# Fitting an antibody to a PilZ domain

This site on a PilZ domain-containing protein from Methylobacterium poses a mixed chemical problem: exposed hydrophobic side chains lie between loops bearing opposite charges. An antibody Fv has to cover the greasy surface without stranding the polar groups around it. All structures and binding effects here are computed rather than measured, and could be mistaken.

Target: MNERRIDERRRKDEAGLIAIDEHTTLPCIIYDISASGVRLILPETALVPDTFILHSACIEGIEVCRVVWRSDETIGATFSRTAA

Starting Fv: VH: DVQLQESGPSLVKPSQTLSLTCSVTGDSRKKTFWSWIRKFPGNRLEYMGYVDDEGETKYNPSLKSRISITRDTSKNQYYLDLNSVTTEDTATYYCANIFLYYWGQGTLVTVSA VL: DIVLTQSPATLSVTPGNSVSLSCRASQSVSLFLHWYQQKSHESPRLLIKAASIRNSGIPSRFSGSGSGTDFTLSINSVETEDFGMYFCQQSYSGGWTFGGGTKLEIK

Predicted starting complex, target first:
Amino acid sequence: MNERRIDERRRKDEAGLIAIDEHTTLPCIIYDISASGVRLILPETALVPDTFILHSACIEGIEVCRVVWRSDETIGATFSRTAA
Amino acid sequence: DVQLQESGPSLVKPSQTLSLTCSVTGDSRKKTFWSWIRKFPGNRLEYMGYVDDEGETKYNPSLKSRISITRDTSKNQYYLDLNSVTTEDTATYYCANIFLYYWGQGTLVTVSA
Amino acid sequence: DIVLTQSPATLSVTPGNSVSLSCRASQSVSLFLHWYQQKSHESPRLLIKAASIRNSGIPSRFSGSGSGTDFTLSINSVETEDFGMYFCQQSYSGGWTFGGGTKLEIK
């Protein structure tokens, strides 16, 4: 029997923080989220590196994200999971 | 460069629907979220809501029962409909991106009998 | 709704002097606070985003600070082109709201 996971996006509209380094964070809004990724909106996407750490209440723990695309104010990113 | 221009009637009667169009040039990526803002007499600003690149919206709760923001991506046009207007809806209406660094010129709409 | 209270309502200043404009939120908005300028007969202009990040093309005499509930826009050595209305705006949660504005005018 085949099981399929559908990577459904859920609208969140929740505050998040992008950690750029140990001392620098940028506020963002987690617009929607799925099992594999996230859309973020924020006023200055150019400051976000291609790999970043995302923190929020709707993400238990810390998520490492990789930018897939960006506009002036929107980022589409995938979660990068490091295998132990 | 992104440019925005509002258009529509400058006078609307009470109880009718206020309908405005925002025409956009220079948005080649089509990923921008577009918003509407209004400025009342007396310098009060209100963020009305926005529409995303896929047509989903978020509205100011105070307007949620009366407001509709839609898009026609093929025309690069975004629309505001505000139902059941009263004289309290008299304002200058602006379209903008979600964080408001691209603004239209604004269009004054008067609601009067 | 998150209420943003700007003070003072009107600020009279001689060009060359420095000023600070206050914006206080009724609950924390973290860093999701933005500042706009609107001169007569113009559309608003974004000055500061995310509390402290100057928008492209904004002169360095403008700066923002604060987090949570208390925010400040500072203008060092006010110039004659700086007179007009200044608004704060939050994008943290709920319906996004503006402050009531501060009018900066020549003394």
């Amino acid at each position: 029997m085949n099981e399929r996971r559908i990577d459904e996006r859920r609208r969140k509209d929740e505050a998040g923080l992008i950690a750029i380094d140990e001392h620098t964070t940028l506020p963002c809004i987690i617009y929607d989220i799925s099992a594999s990724g996230v859309r973020l909106i924020l006023p200055e996407t150019a400051l976000v590196p291609d790999t970043f750490i995302l923190h929020s209440a709707c993400i238990e723990g810390i998520e490492v994200c990789r930018v897939v695309w960006r506009s002036d104010e929107t980022i589409g990113a995938t979660f990068s999971r490091t295998a132990a | 460069d992104v440019q925005l221009q509002e258009s529509g009637p400058s006078l609307v009667k009470p109880s009718q629907t206020l309908s405005l169009t925002c025409s956009v040039t220079g948005d080649s990526r089509k990923k921008t979220f577009w918003s509407w803002i209004r400025k009342f007499p007396g310098n009060r600003l209100e963020y009305m809501g926005y529409v995303d690149d896929e047509g989903e919206t978020k509205y100011n709760p105070s307007l949620k029962s009366r407001i509709s923001i839609t898009r026609d991506t093929s025309k690069n046009q975004y629309y505001l409909d505000l139902n059941s207007v009263t004289t309290e809806d008299t304002a200058t209406y602006y379209c903008a991106n979600i964080f408001l660094y691209y603004w239209g010129q604004g269009t004054l709409v008067t609601v009067s009998a | 709704d998150i209420v943003l209270t700007q003070s003072p309502a009107t600020l009279s200043v001689t060009p060359g002097n420095s000023v600070s404009l206050s914006c206080r939120a009724s609950q924390s908005v973290s860093l999701f606070l933005h500042w706009y300028q609107q001169k007569s007969h113009e559309s608003p202009r974004l000055l500061i985003k995310a509390a402290s990040i100057r928008n492209s093309g904004i002169p360095s005499r403008f700066s923002g600070s604060g987090s949570g509930t208390d925010f400040t826009l500072s203008i060092n050595s006010v110039e004659t082109e700086d007179f007009g209305m200044y608004f704060c705006q939050q994008s943290y949660s709920g319906g996004w709201t503006f402050g009531g504005g501060t009018k900066l005018e020549i003394k």

Numbering is sequential along each chain, with no antibody scheme applied.

## Heavy-chain Asp52→Thr

Heavy-chain Asp52, in CDR-H2, hydrogen-bonds to and rests against target Tyr31, and forms a salt bridge with target Arg39. The predicted effect of threonine is far weaker engagement than in the starting design. No reliable pose emerges, but a neutral, branched side chain probably cannot stand in for the carboxylate.

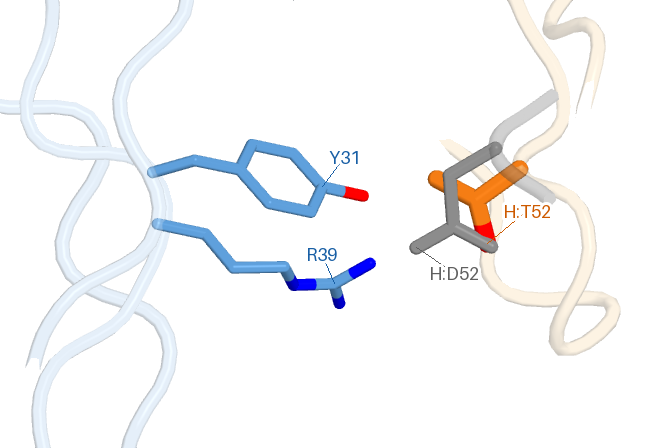
Heavy-chain Asp52→Thr laid onto the earlier pose near target Tyr31 and Arg39, with the old side chain gray, the new orange and target residues blue. The close-ups each come from a single predicted structure, whose polar contacts are dashed; some don't hold up in repeat predictions, and the text doesn't count them.

## Heavy-chain Asp52→Arg

The same aspartate, partner to target Tyr31 and Arg39, now becomes arginine. In the model, this seems to hurt binding badly. The pose is again uncertain; a long cation beside target Arg39 would plausibly be repelled.

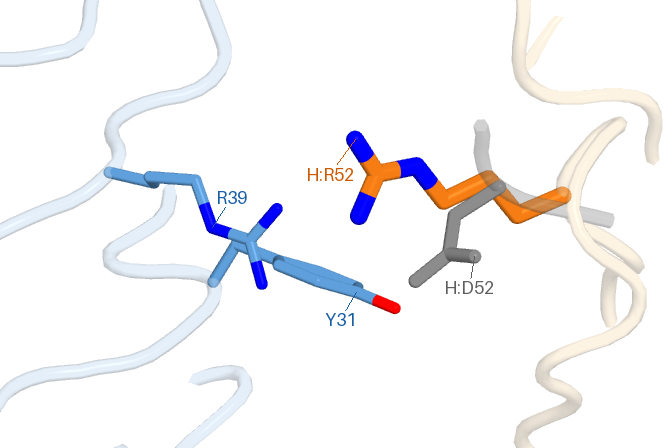
Heavy-chain Asp52→Arg with target Tyr31 and Arg39.

## Light-chain Phe32→Leu

Light-chain Phe32, in CDR-L1, lies across target Ala15, Pro27, Cys28 and Ile29. Leucine is predicted to strengthen binding, and this variant becomes the running best. It keeps only the Pro27 contact, so added packing cannot explain the gain. Perhaps the ring was slightly too bulky here.

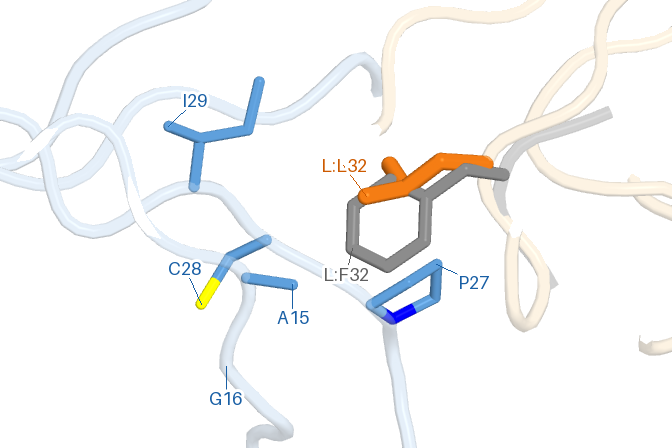
Light-chain Phe32→Leu with target Ala15, Pro27, Cys28 and Ile29.

## Heavy-chain Thr32→Lys

Heavy-chain Thr32, in CDR-H1, only grazes target Glu73. With lysine, computed engagement falls far below the running best. No dependable pose is found. Despite the nearby acid, a long side chain may not fit, or the loop may need threonine for its shape.

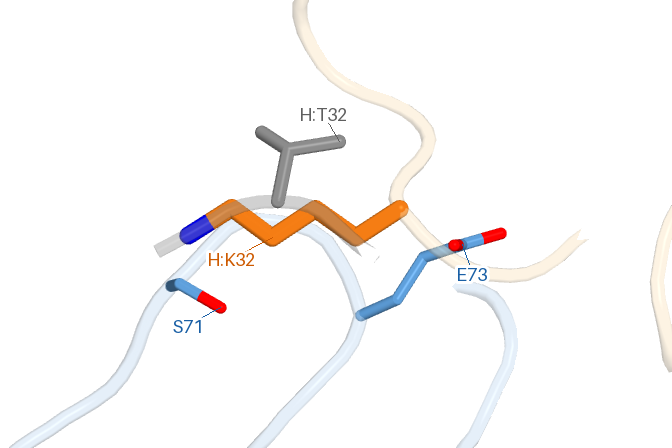
Heavy-chain Thr32→Lys with target Ser71 and Glu73.

## Light-chain Ser91→Thr

Light-chain Ser91, in CDR-L3, brushes target Ile29. Threonine seems to help modelled binding and is carried forward. Its own contact stays marginal, but heavy-chain Tyr50 gains a hydrogen bond to target Arg11, and heavy-chain Tyr101 settles against target Pro43. The extra methyl may act indirectly, by adjusting neighboring loops.

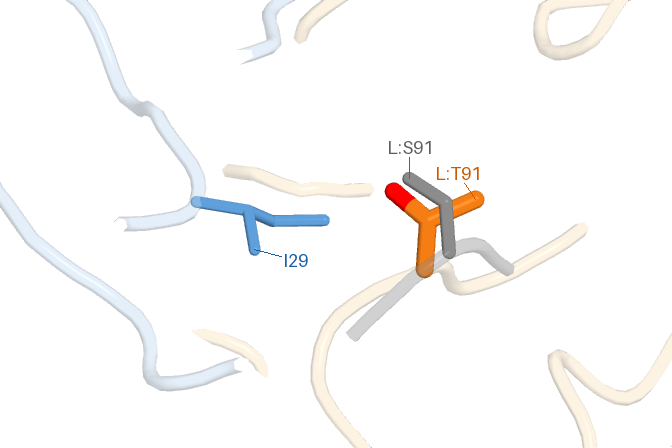
Light-chain Ser91→Thr with target Ile29.

## Heavy-chain Asp52→Val

In the running best, heavy-chain Asp52 still leans on and hydrogen-bonds to target Tyr31. Valine is predicted to weaken binding sharply. It preserves the packing but not the hydrogen bond, and heavy-chain Asp53 loses its salt bridge to target Arg39. Together with the threonine and arginine results, this suggests that the position needs its small carboxylate.

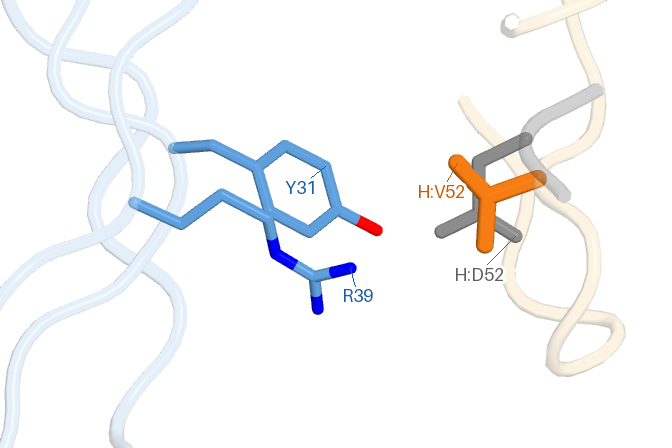
Heavy-chain Asp52→Val with target Tyr31 and Arg39.

## Heavy-chain Glu56→Asp + light-chain Asn55→Phe

Heavy-chain Glu56 skims target Arg11 and Tyr31, while light-chain Asn55 has no lasting target contact. Predicted engagement is greatly reduced relative to the running best. The shorter acid grazes only Tyr31, and the phenylalanine finds no partner. Such small contact changes explain little, and either substitution could be responsible.

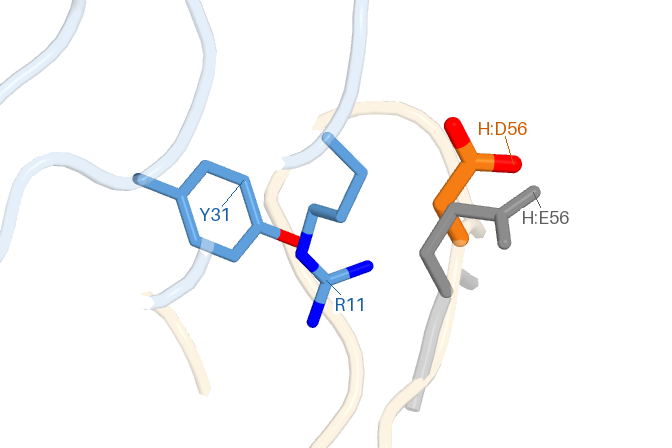
Heavy-chain Glu56→Asp with target Arg11 and Tyr31.

## Light-chain Leu31→Val

Light-chain Leu31 sits against target Pro27. Valine appears to hurt modelled binding severely. It still meets the proline, but light-chain Ala50 and Trp96 lose their packing on target Pro27 and Ile29, respectively. Heavy-chain contacts appear at target Thr74 and Asp72, so the shorter side chain may tilt the Fv unfavorably.

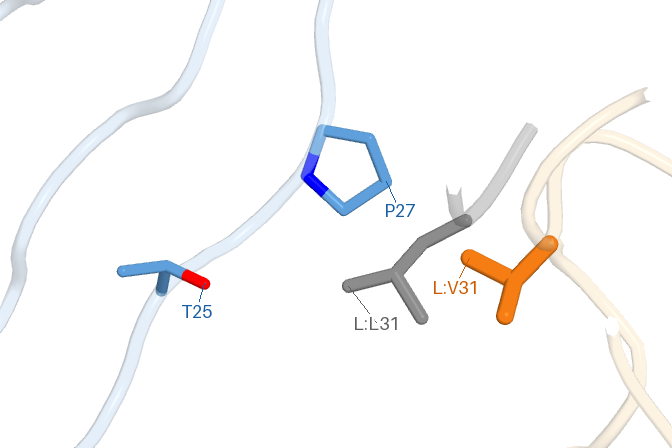
Light-chain Leu31→Val with target Thr25 and Pro27.

## Heavy-chain Ile98→Lys + light-chain Leu32→Val

Heavy-chain Ile98, in CDR-H3, lies against target Glu73, and light-chain Leu32 against target Pro27. The pair is predicted to weaken binding greatly. Without a trustworthy pose, the cause stays open: lysine may bring charge too near target Ile41, or valine may be too short.

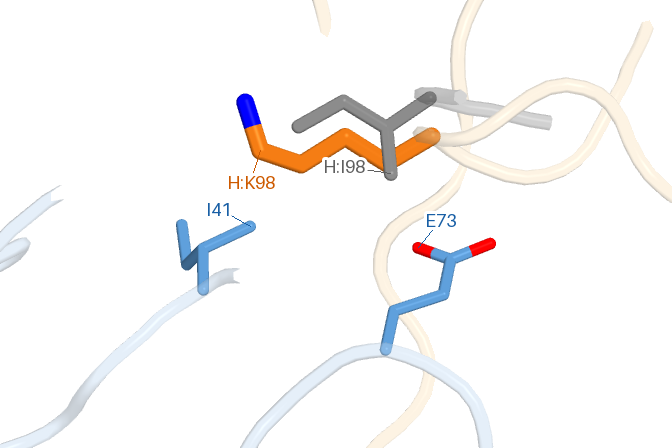
Heavy-chain Ile98→Lys with target Ile41 and Glu73.

## Heavy-chain Lys31→Asn + Ile98→Leu

Heavy-chain Lys31 just reaches target Trp69 and Ser71, while heavy-chain Ile98 rests on target Glu73. Computed engagement improves, making this the running best.

Heavy-chain Asn31 hydrogen-bonds to target Glu73. Heavy-chain Leu98 packs against target Ile41 and Glu73 and adds a backbone hydrogen bond to the latter. Heavy-chain Lys30 now pairs backbones with target Asp72, and heavy-chain Glu56 forms a salt bridge with target Arg11. The heavy-chain Asp53 bridge to target Arg39 and the heavy-chain Tyr101 contacts with target Pro43 are lost. A closer fit around the acidic loop probably outweighs these losses, though neither substitution can claim the credit alone.

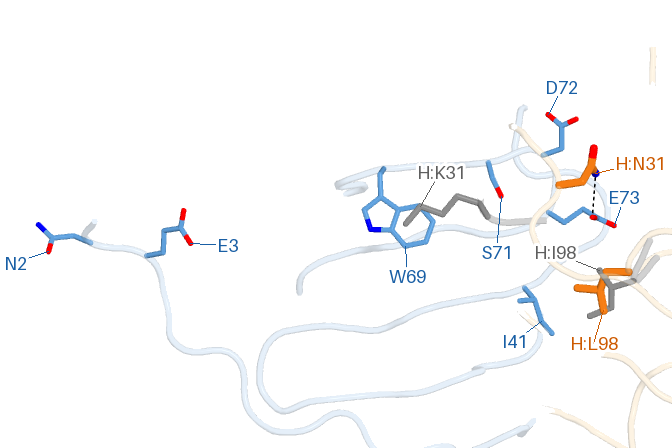
Heavy-chain Lys31→Asn + Ile98→Leu with target Ile41, Trp69, Ser71, Asp72 and Glu73.

## Heavy-chain Leu98→Ala

Heavy-chain Leu98 touches target Ile41 and Glu73, also bonding to Glu73 through its backbone. Alanine seems to hurt predicted binding. The backbone bond survives, but the packing goes, as do the contacts of heavy-chain Lys30 and Asn31 with the acidic loop. Leucine's bulk probably helps seat that region.

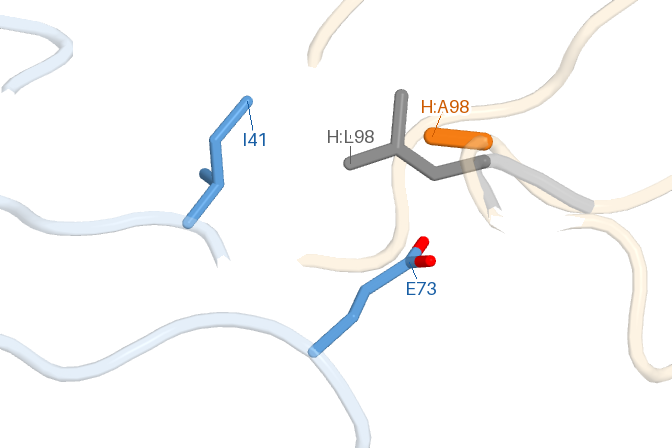
Heavy-chain Leu98→Ala with target Ile41 and Glu73.

## Heavy-chain Asn31→Glu + light-chain Ala50→Leu

Heavy-chain Asn31 hydrogen-bonds to target Glu73, and light-chain Ala50 touches target Pro27. Together the substitutions are predicted to weaken binding. The leucine spreads over target Leu26, Pro27 and Pro43, but the glutamate merely brushes target Ser71, and heavy-chain Lys30 and Leu98 lose their backbone bonds to the acidic loop. Charge repulsion is plausible, as is displacement by the larger leucine.

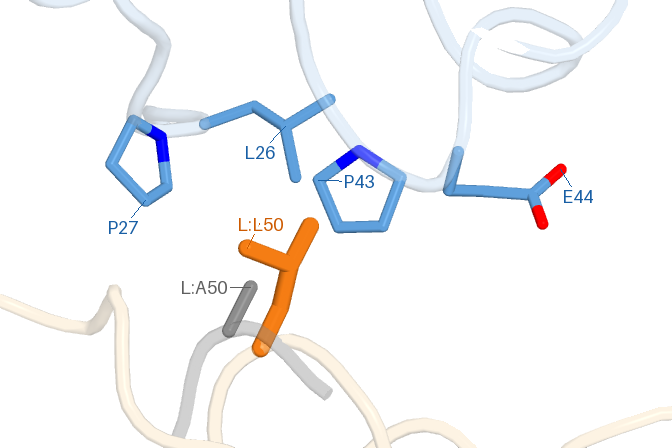
Light-chain Ala50→Leu with target Leu26, Pro27, Pro43 and Glu44.

## Heavy-chain Leu98→Pro

Proline now replaces heavy-chain Leu98, with its packing on target Ile41 and Glu73 and its backbone bond to Glu73. Modelled engagement drops far below the running best. Proline touches only Glu73, and both the backbone bond and the hydrogen bond from heavy-chain Asn31 disappear. Its missing amide hydrogen and rigid ring may explain why it costs more than alanine.

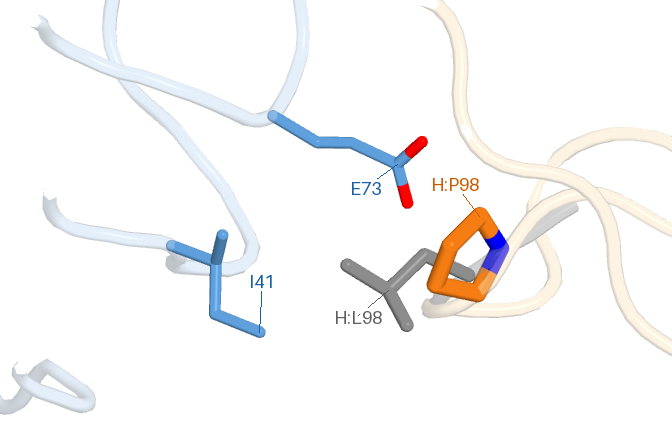
Heavy-chain Leu98→Pro with target Ile41 and Glu73.

## Heavy-chain Phe33→Val + Thr57→Tyr

Heavy-chain Phe33 covers target Tyr31 and Ile41, while heavy-chain Thr57 bonds to target Arg11 through its backbone. The combination seems to hurt computed binding. Tyrosine keeps the backbone bond, but valine leaves both of the ring's partners and only grazes target Glu73. Lost aromatic packing is the likelier cause, though it is not isolated.

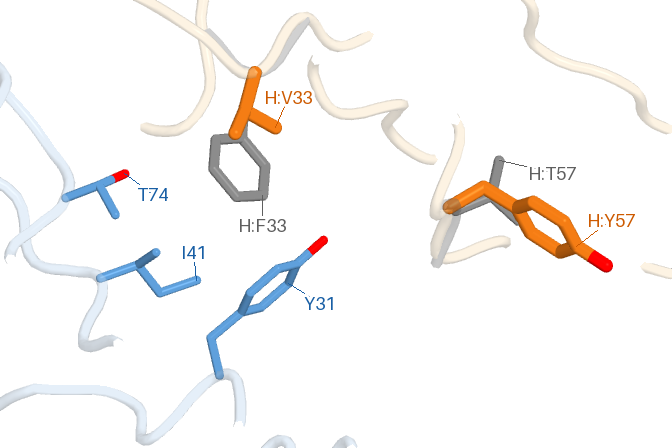
Heavy-chain Phe33→Val + Thr57→Tyr with target Tyr31, Ile41 and Thr74.

## Heavy-chain Tyr50→Asn + Glu56→Met

Heavy-chain Tyr50 lies against target Tyr31 and hydrogen-bonds to target Arg11, which also pairs with heavy-chain Glu56. This variant is predicted to bind far more weakly. Asparagine makes no persistent contact, and methionine only skims Arg11 and Tyr31. The arginine loses both side-chain partners, which probably matters, although their shares cannot be separated.

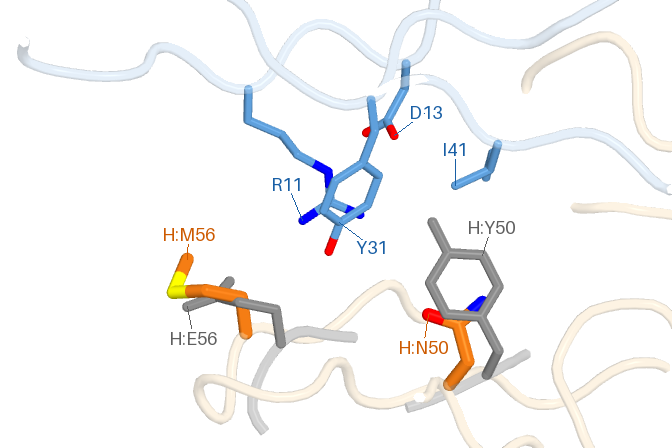
Heavy-chain Tyr50→Asn + Glu56→Met with target Arg11, Asp13, Tyr31 and Ile41.

## Heavy-chain Phe33→Val + Lys58→Glu

Heavy-chain Phe33 spans target Tyr31 and Ile41, and heavy-chain Lys58 makes glancing contact with target Arg11. Predicted engagement is much reduced relative to the running best. Valine again gives up the ring's packing. Glutamate forms a salt bridge with Arg11 but sits near target Asp13, and heavy-chain Tyr50 loses its bond to the arginine. Repulsion from Asp13 may compound the packing loss.

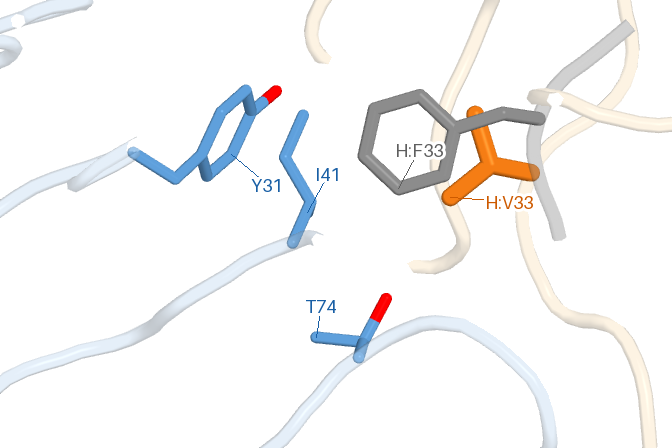
Heavy-chain Phe33→Val with target Tyr31, Ile41 and Thr74.

## The resulting design

The overall best carries light-chain Phe32→Leu + Ser91→Thr and heavy-chain Lys31→Asn + Ile98→Leu. It is predicted to bind far better than the starting design, with a confidently modelled interface.

Final Fv: VH: DVQLQESGPSLVKPSQTLSLTCSVTGDSRKNTFWSWIRKFPGNRLEYMGYVDDEGETKYNPSLKSRISITRDTSKNQYYLDLNSVTTEDTATYYCANLFLYYWGQGTLVTVSA VL: DIVLTQSPATLSVTPGNSVSLSCRASQSVSLLLHWYQQKSHESPRLLIKAASIRNSGIPSRFSGSGSGTDFTLSINSVETEDFGMYFCQQTYSGGWTFGGGTKLEIK

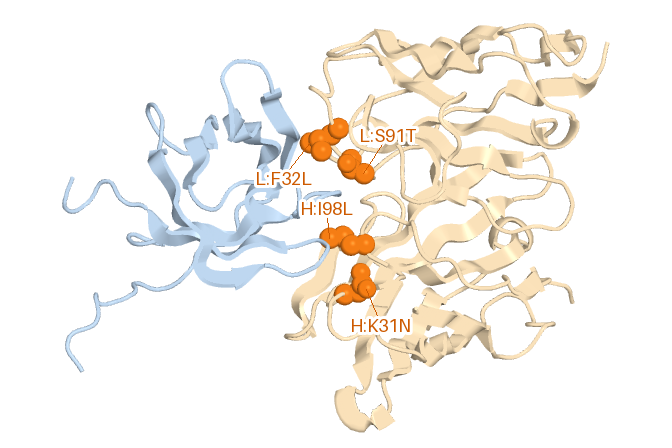
The whole final complex, with the target pale blue, the binder pale orange and side chains that differ from the start as orange spheres.

## What this target wants

Around target Tyr31 and the arginines, the predictions favor acids and aromatics. Heavy-chain Asp52 hydrogen-bonds to Tyr31, heavy-chain Glu54 pairs with target Arg9 and Arg39, and heavy-chain Tyr50 and Glu56 hold target Arg11. Heavy-chain Phe33 covers target Tyr31 and Ile41. The case for Asp52 is firmest, since it was varied alone.

At target Asp72 and Glu73, they favor neutral hydrogen bonding from heavy-chain Asn31, Asn97 and the backbone, with heavy-chain Leu98 and Phe99 packing on nearby target Ile41. Over target Pro27 they favor leucines at light-chain 31 and 32, with threonine at light-chain 91 apparently helping indirectly.

The predictions argue against replacing heavy-chain Asp52, putting lysine at heavy-chain 32, shortening light-chain Leu31, or using alanine or proline at heavy-chain 98. More tentatively, they disfavor shrinking the heavy-chain aromatics and adding acids near target Asp13 or Glu73.